# Shaping a nanobody against an ArsR family regulator

The target is a putative ArsR family transcriptional regulator from Micrococcaceae.

Target sequence: MKQLVAPVMESETRQRIISLLYSAPQGPTEIASMLGLSQPYISNHLAALKSHHLVKCHREGRKAVYELEDEARVAMMAALASFERSPLDP

Starting nanobody sequence: QLQLVESGGGLVQAGGSLRLSCTASGSTYAMGWFRQGPGKEREFVASIGSSGRYTYYADSVKGRFTISRDNAKNTLYLQMNSLKSEDTAVYYCAAESGDSPGILGFHWGKGTRVTVSS

Predicted starting complex, target first:
Amino acid sequence: MKQLVAPVMESETRQRIISLLYSAPQGPTEIASMLGLSQPYISNHLAALKSHHLVKCHREGRKAVYELEDEARVAMMAALASFERSPLDP
Amino acid sequence: QLQLVESGGGLVQAGGSLRLSCTASGSTYAMGWFRQGPGKEREFVASIGSSGRYTYYADSVKGRFTISRDNAKNTLYLQMNSLKSEDTAVYYCAAESGDSPGILGFHWGKGTRVTVSS
């Protein structure tokens, strides 16, 4: 568990990227715009996440689009159990 | 909107087995089991990906518990073997909604009680 999520837990930027990708697949330009950061900076983080098999990239038209790997969703669910905030809906 | 209903809890002697089920009312990505024992914080038990191929277990249950899912029935399972008194807890089903995925979009069932008597 910790080995799979360490790249996420060690970086606030990667945590923010993962949170956006939970909601929907996104490209580097959209992520950079939403986070107020440069596209090269976001692309470096996405490359790191991809190298750890936490995200995958595919093309929609001419755009690169990233989404979470199933393994990342599994590992992140385990990591979220450590947070005090309960995800329970009333 | 996503509803999760657990079943299969009960009273069992140490060394025994139980199988928990959780039926989801809609599509899901990752699903998992958590538990909360008396006077304890909620803890992770096991998780499984949408394909059923990737699983992860808490160290305390490895080798004794098996998580699985049947996507045709929208049902998550937890086979619990070699039960110990420390496994006594309310077991909660958790799922990431397929319609509104995201860390804050996890949904929880109401729980099913497991009591392991020594």

All structures and binding effects here are computed rather than measured, so they may be mistaken.

## Round 1: E96R

Binder E96 lies against target Y22 and forms a salt bridge with target R73. The swap reverses its charge.

This is expected to hurt, and the starting design remains the current lead. The variant cannot be placed on the target with confidence. A likely reason is that arginine turns the attraction to target R73 into repulsion.

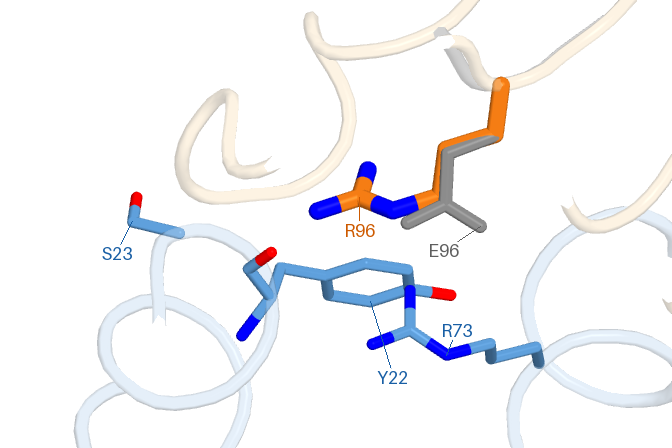
E96R near target Y22, S23 and R73, with the old side chain in gray, the new one in orange and target residues in blue. In every panel, a dashed line is a polar contact in that particular model; only those that persist from model to model count as bonds in the text.

## Round 2: M31V/L104Q

Binder M31, which only grazes target M77, becomes a smaller valine. Binder L104, which just reaches target R85, becomes a polar glutamine.

Predicted binding is about the same, and neither swap is kept. V31 still grazes target M77, while Q104 has no lasting contact. Both old side chains seem to contribute little in this pose.

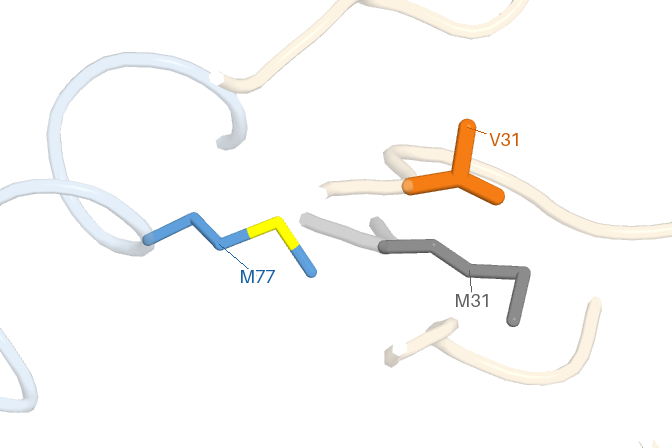
M31V beside target M77.

## Round 3: H107V

Binder H107 has no consistent partner on the target. Valine replaces its ring with a small hydrophobic branch.

The score hardly moves, so the current lead stands. V107 finds no partner either, and binder W108 loses its contact with target L88 at no evident cost.

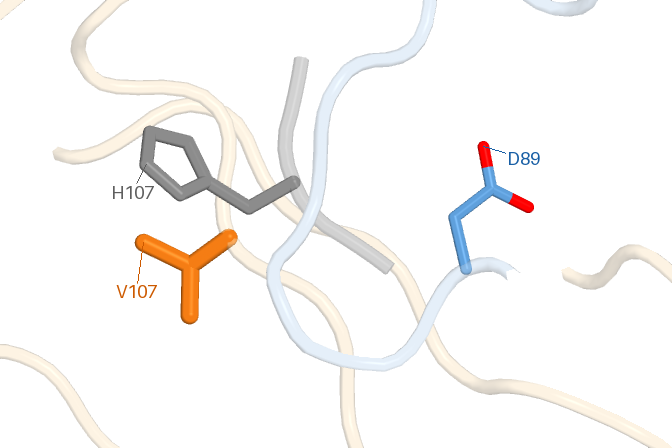
H107V with target D89.

## Round 4: L104F/F106Y

Binder L104 brushes target R85, and binder F106 rests on target M77 and L80. The swaps add an aromatic ring at the first position and a hydroxyl at the second.

The variant is expected to be a stronger binder and becomes the current lead. In a shifted pose, F104 nestles among target M9, Q15, L80, F83 and E84, and its backbone hydrogen-bonds to target Y22. Y106 keeps the old packing, extends it to target Y22, A81 and E84, and hydrogen-bonds to Y22 and the M77 backbone.

Nearby, the backbones of binder G105 and Y106 bond to target E84, and binder R42 bonds to the target backbone at A81 and E84. Burying a ring in a largely hydrophobic patch and adding hydrogen bonds could both help, but this round cannot divide the credit.

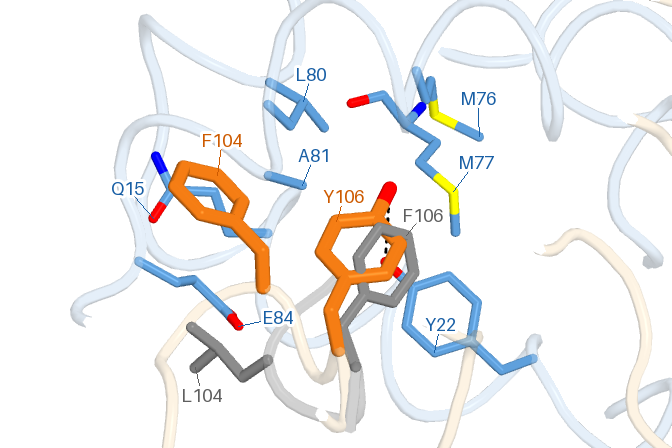
L104F/F106Y among target Q15, Y22, M76, M77, L80, A81 and E84.

## Round 5: E96R/F104N

Binder E96, paired with target R73, becomes positive. Binder F104, seated against target M9, L80 and F83, becomes a small, polar asparagine.

By the score the result is far inferior, and it is discarded. No reliable pose emerges. Charge reversal was already unfavorable alone, and removing the ring probably compounds the damage.

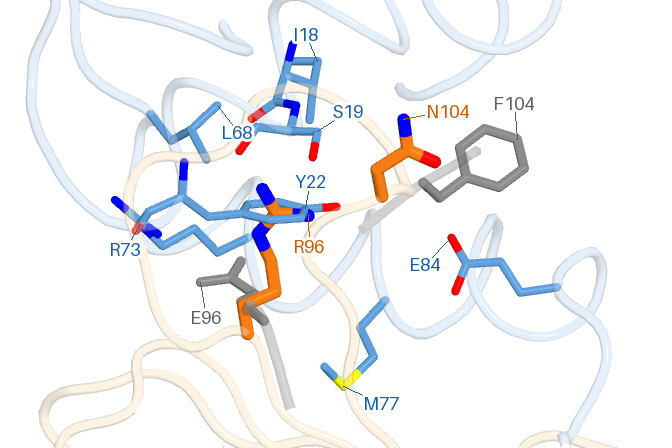
E96R/F104N with target I18, S19, Y22, R73, M77 and E84.

## Round 6: F104Y/Y106F

These swaps move a hydroxyl from one binder ring to another. F104 occupies the patch around target M9 and F83, while Y106 hydrogen-bonds to target Y22 and the M77 backbone.

A weaker binder is expected, so F104 and Y106 stay. The pose shifts and Y104 loses its hold on the target. F106 still lies on target Y22, M77 and L80, but without the hydrogen bonds. A hydroxyl may be awkward to bury at 104, useful at 106, or both.

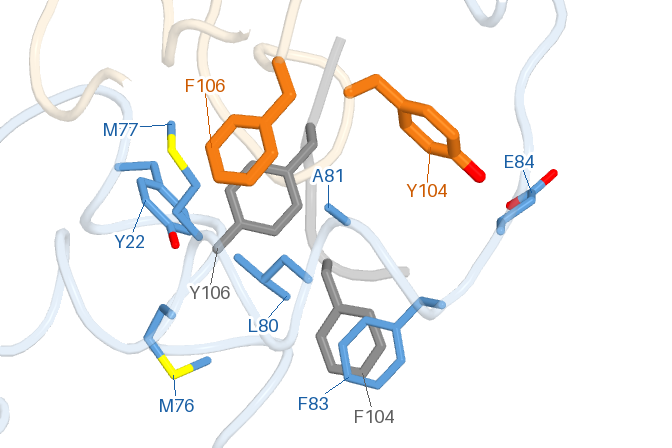
F104Y/Y106F with target Y22, M76, M77, L80, F83 and E84.

## Round 7: F104Q

Binder F104 alone changes, trading the ring that contacts target M9, Q15, L80, F83 and E84 for a flexible amide.

The swap is inferior by the score and is dropped. Q104 makes no stable contact, the pose moves, and binder R42 and G105 lose their hydrogen bonds to the target. Since Y106 is still present, the phenylalanine matters in its own right, probably by anchoring its loop on the hydrophobic patch.

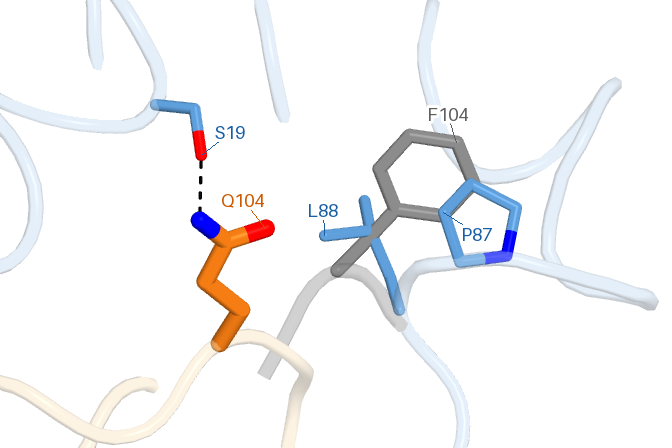
F104Q with target S19, P87 and L88.

## Round 8: I48Y/F104V

Binder I48, at the edge of target V74, grows into a tyrosine. Binder F104, lodged against target M9, L80 and F83, shrinks to valine.

Together they are expected to hurt, and the current lead is unchanged. Y48 only skims target V74, and V104 falls out of contact as the pose shifts. Binder R42 and Y106 lose bonds to the target backbone. Valine may be too short for the patch despite being hydrophobic, though I48Y could share the blame.

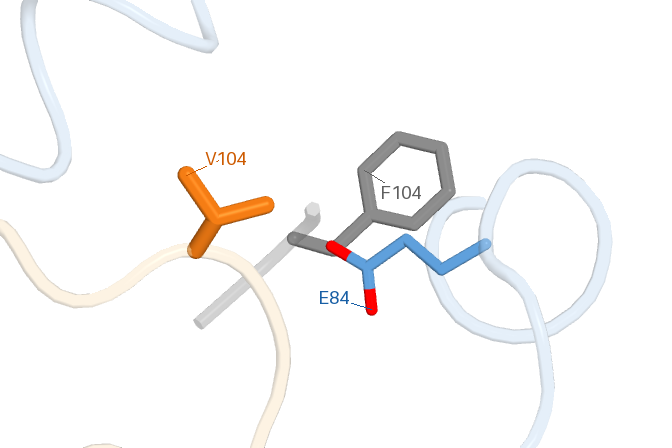
F104V with target E84.

## Round 9: Y56M

Binder Y56 leans on target M1 and A78. Methionine offers a flexible, nonpolar chain in place of the ring.

The two designs are about level by the score, and Y56 is retained. M56 touches the same target residues plus A75, while binder R42 loses its bond to target A81. Either side chain appears able to cover this surface.

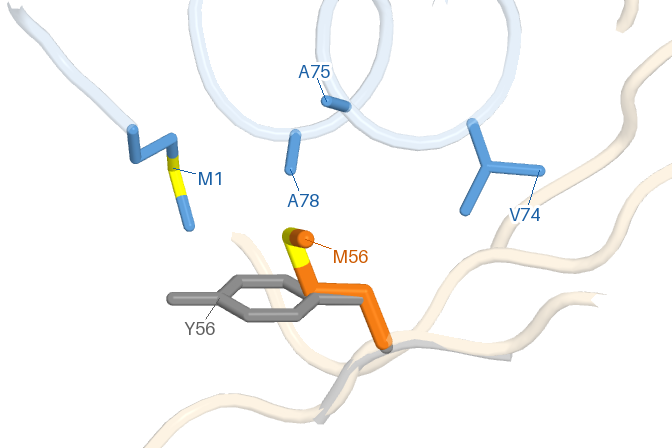
Y56M near target M1, V74, A75 and A78.

## Round 10: A30V

Binder A30 sits against target R73. Valine adds two methyl groups there.

This is expected to hurt badly, so alanine stays. V30 reaches target M77 as well as R73, but binder E96 no longer packs against R73, and binder R42 loses its bonds to the target backbone. The extra bulk plausibly crowds a tight spot: a residue can gain a contact while the interface as a whole suffers.

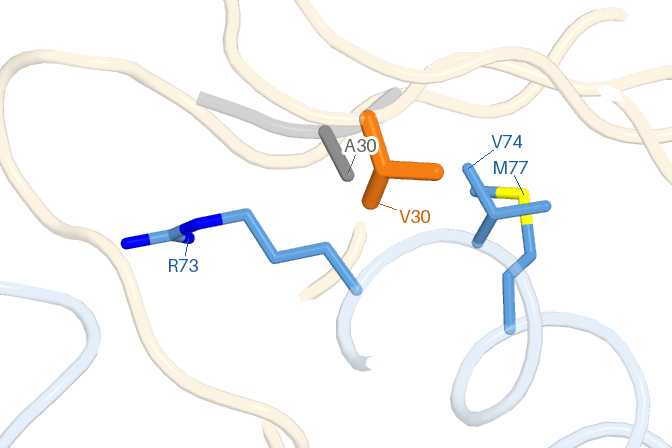
A30V beside target R73, V74 and M77.

## Round 11: S50R

In the model of the current lead, binder S50 has no persistent target contact. Arginine brings length and a positive charge.

Little change in binding is expected, and the swap is not adopted. R50 also fails to engage the target. Binder R42 loses its bond to target A81 and binder W108 leaves target P87, apparently without much consequence.

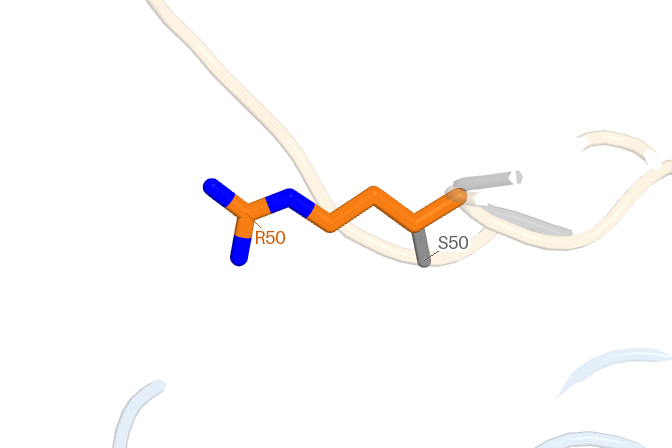
S50R, with no target residue close enough to be drawn.

## Round 12: E96D

Binder E96 contacts target Y22 and R73, forming a salt bridge with the latter. Aspartate keeps the charge on a chain one carbon shorter.

The variant is superior by the score and takes over as the current lead. D96 keeps the salt bridge and the Y22 contact but no longer packs against R73. Binder A30 now touches target V74, the binder S51 backbone bonds to target D70, and binder Y56 bonds to target E71. In exchange, binder F34 leaves target A81 and binder R42 loses its bonds to the target backbone. The shorter acid may let the binder settle more snugly around target D70 to V74.

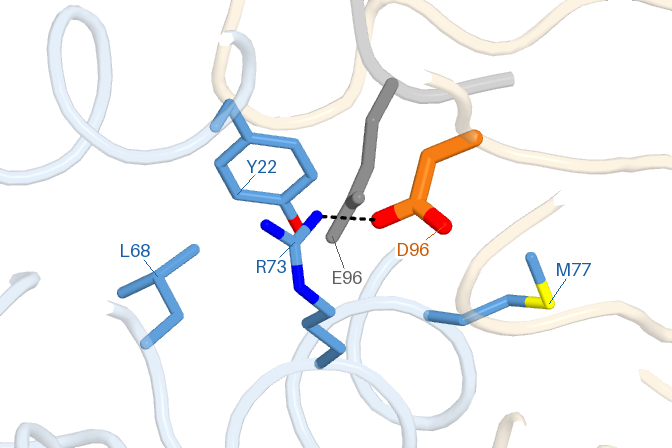
E96D with target Y22, L68, R73 and M77.

## Round 13: S47F/Y56Q

Binder S47 hydrogen-bonds to the backbone of target V74 and touches target M77. Binder Y56 now bonds to target E71 and covers V74, A75 and A78. The swaps add a ring at 47 and remove one at 56.

The pair is expected to make a much weaker binder, and neither is carried forward. The modelled placement is too uncertain to read contacts from. Phenylalanine may not fit where serine approaches the target helix so closely, although Y56Q could contribute.

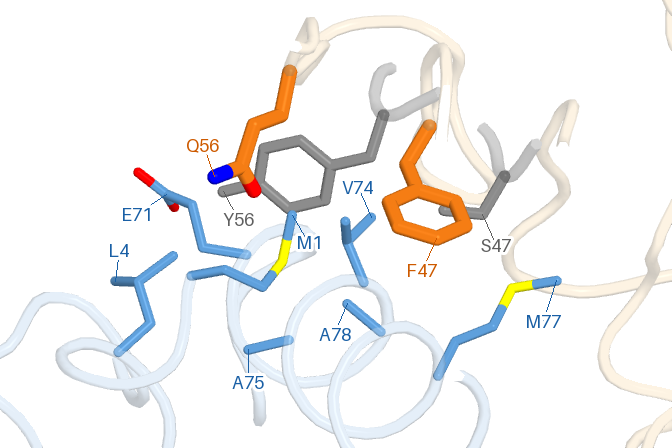
S47F/Y56Q with target M1, E71, V74, A75, M77 and A78.

## Round 14: S47W

Binder S47, tucked against target V74 and M77, is the only residue changed, and it becomes tryptophan.

The design is far inferior by the score, so serine stays. Again there is no dependable pose. A large ring here is enough to disrupt the prediction, probably because it lacks room and removes the hydroxyl that bonds to the target backbone.

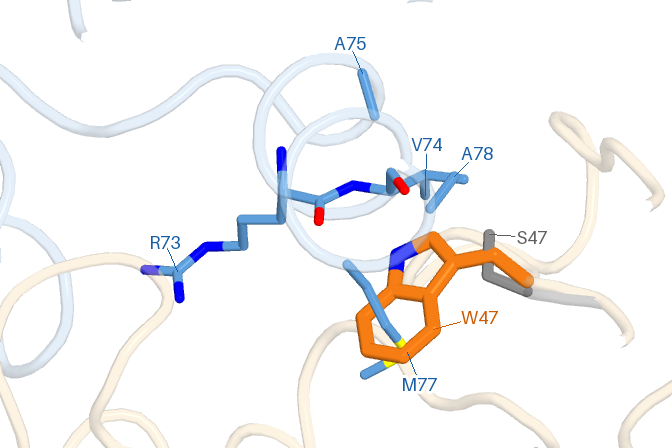
S47W near target R73, V74, A75, M77 and A78.

## Round 15: T55W

Binder T55 makes no regular target contact, though its neighbors Y54 and Y56 do. Tryptophan greatly enlarges it.

The swap is expected to hurt and is set aside. W55 just brushes target V74, and binder Y54 gains contact with that residue, while binder Y56 loses its hydrogen bond to target E71. The ring may disturb its neighbors, but these modest changes do not clearly explain the result.

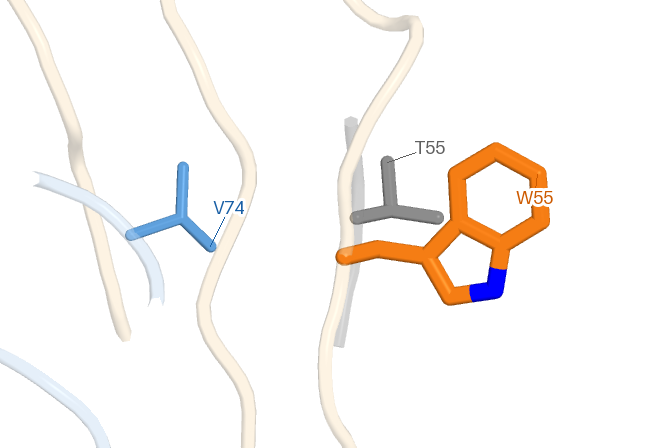
T55W beside target V74.

## Round 16: I103L

Binder I103 lies against target M9, Q15, I18 and Y22. Leucine is the same size but branches one carbon farther from the backbone.

This is expected to help, and the variant becomes the current lead. L103 keeps target Q15 and Y22, trades M9 and I18 for S19 and M76, and adds a hydrogen bond from its backbone to S19. With size and hydrophobicity nearly unchanged, shape is the likely cause, letting the loop sit more comfortably against the target helices.

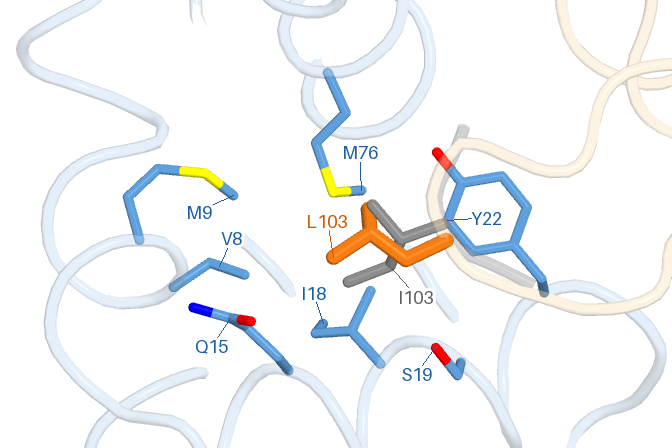
I103L among target M9, Q15, I18, S19, Y22 and M76.

## Round 17: S50R

This swap returns in a different setting. Binder S50 now hydrogen-bonds to target D70 through both its backbone and its side chain.

The predicted effect is roughly neutral, and S50 is kept. R50 preserves only the backbone bond and forms no salt bridge with D70. Binder Y56 gains packing with target E71, while the losses include the bond from binder Y106 to target Y22. Opposite charges placed near each other do not necessarily pair.

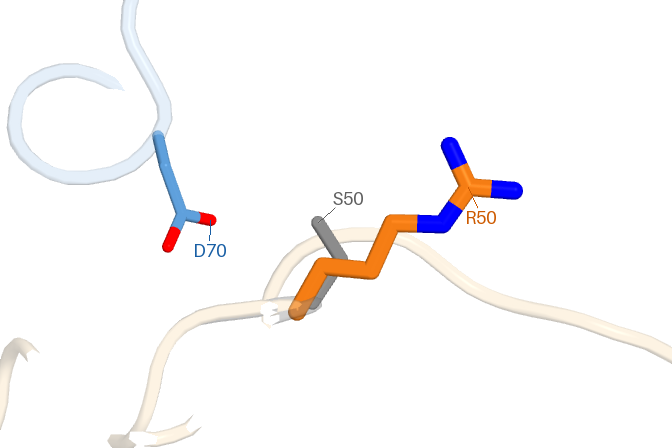
S50R beside target D70.

## Round 18: S47A/D96E

Binder S47 gives up the hydroxyl that bonds to the target V74 backbone. Binder D96, which touches target Y22 and pairs with target R73, returns to glutamate.

A much weaker binder is expected, and the current lead holds. The pose shifts, leaving A47 in only faint contact with target V74 and M77. E96 keeps the salt bridge, but binder S51 loses its backbone bond to target D70. Undoing round 12 probably explains part of the drop and the missing hydroxyl may add to it, though S47A is never tested alone.

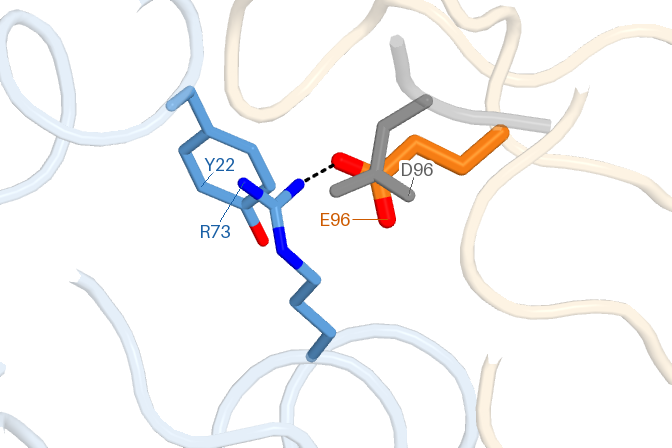
D96E with target Y22 and R73.

## The final design

The best design comes from round 16 and carries E96D/I103L/L104F/F106Y. It is far superior to the start by the score, and its interface is predicted with confidence.

Final sequence: QLQLVESGGGLVQAGGSLRLSCTASGSTYAMGWFRQGPGKEREFVASIGSSGRYTYYADSVKGRFTISRDNAKNTLYLQMNSLKSEDTAVYYCAADSGDSPGLFGYHWGKGTRVTVSS

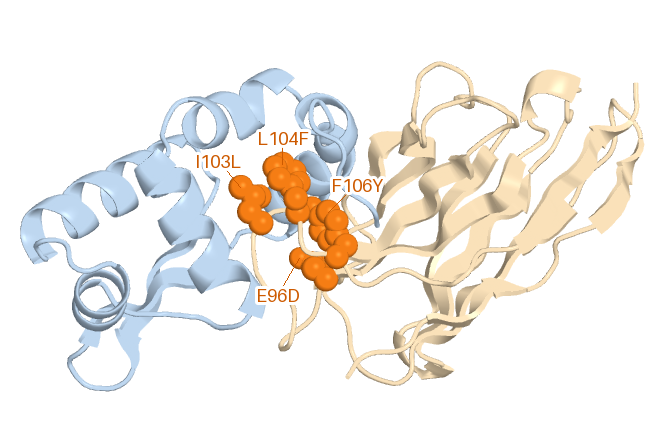
The whole final complex, with the target in pale blue, the binder in pale orange and side chains that differ from the start as orange spheres.

## What this target wants from a binder

The predictions favor well-fitted hydrophobic side chains on the helical surface around target M9, Y22, M76, M77, L80 and F83. Leucine is preferred to isoleucine at binder position 103, and phenylalanine fares best at 104. Tyrosine at 106 combines packing with hydrogen bonds to target Y22 and the M77 backbone, although its separate contribution is untested.

They also favor a short acid at binder 96 to pair with target R73, a small alanine at binder 30, and a serine at binder 47 to bond to the target V74 backbone. Binder S50 and S51 meet target D70, while binder F34 and F44 cover target M77. Binder positions 31, 50, 56 and 107 each tolerate a swap without predicted gain.

The predictions argue against a positive charge at binder 96, added bulk at 30, 47 or 55, and polar or smaller replacements for F104.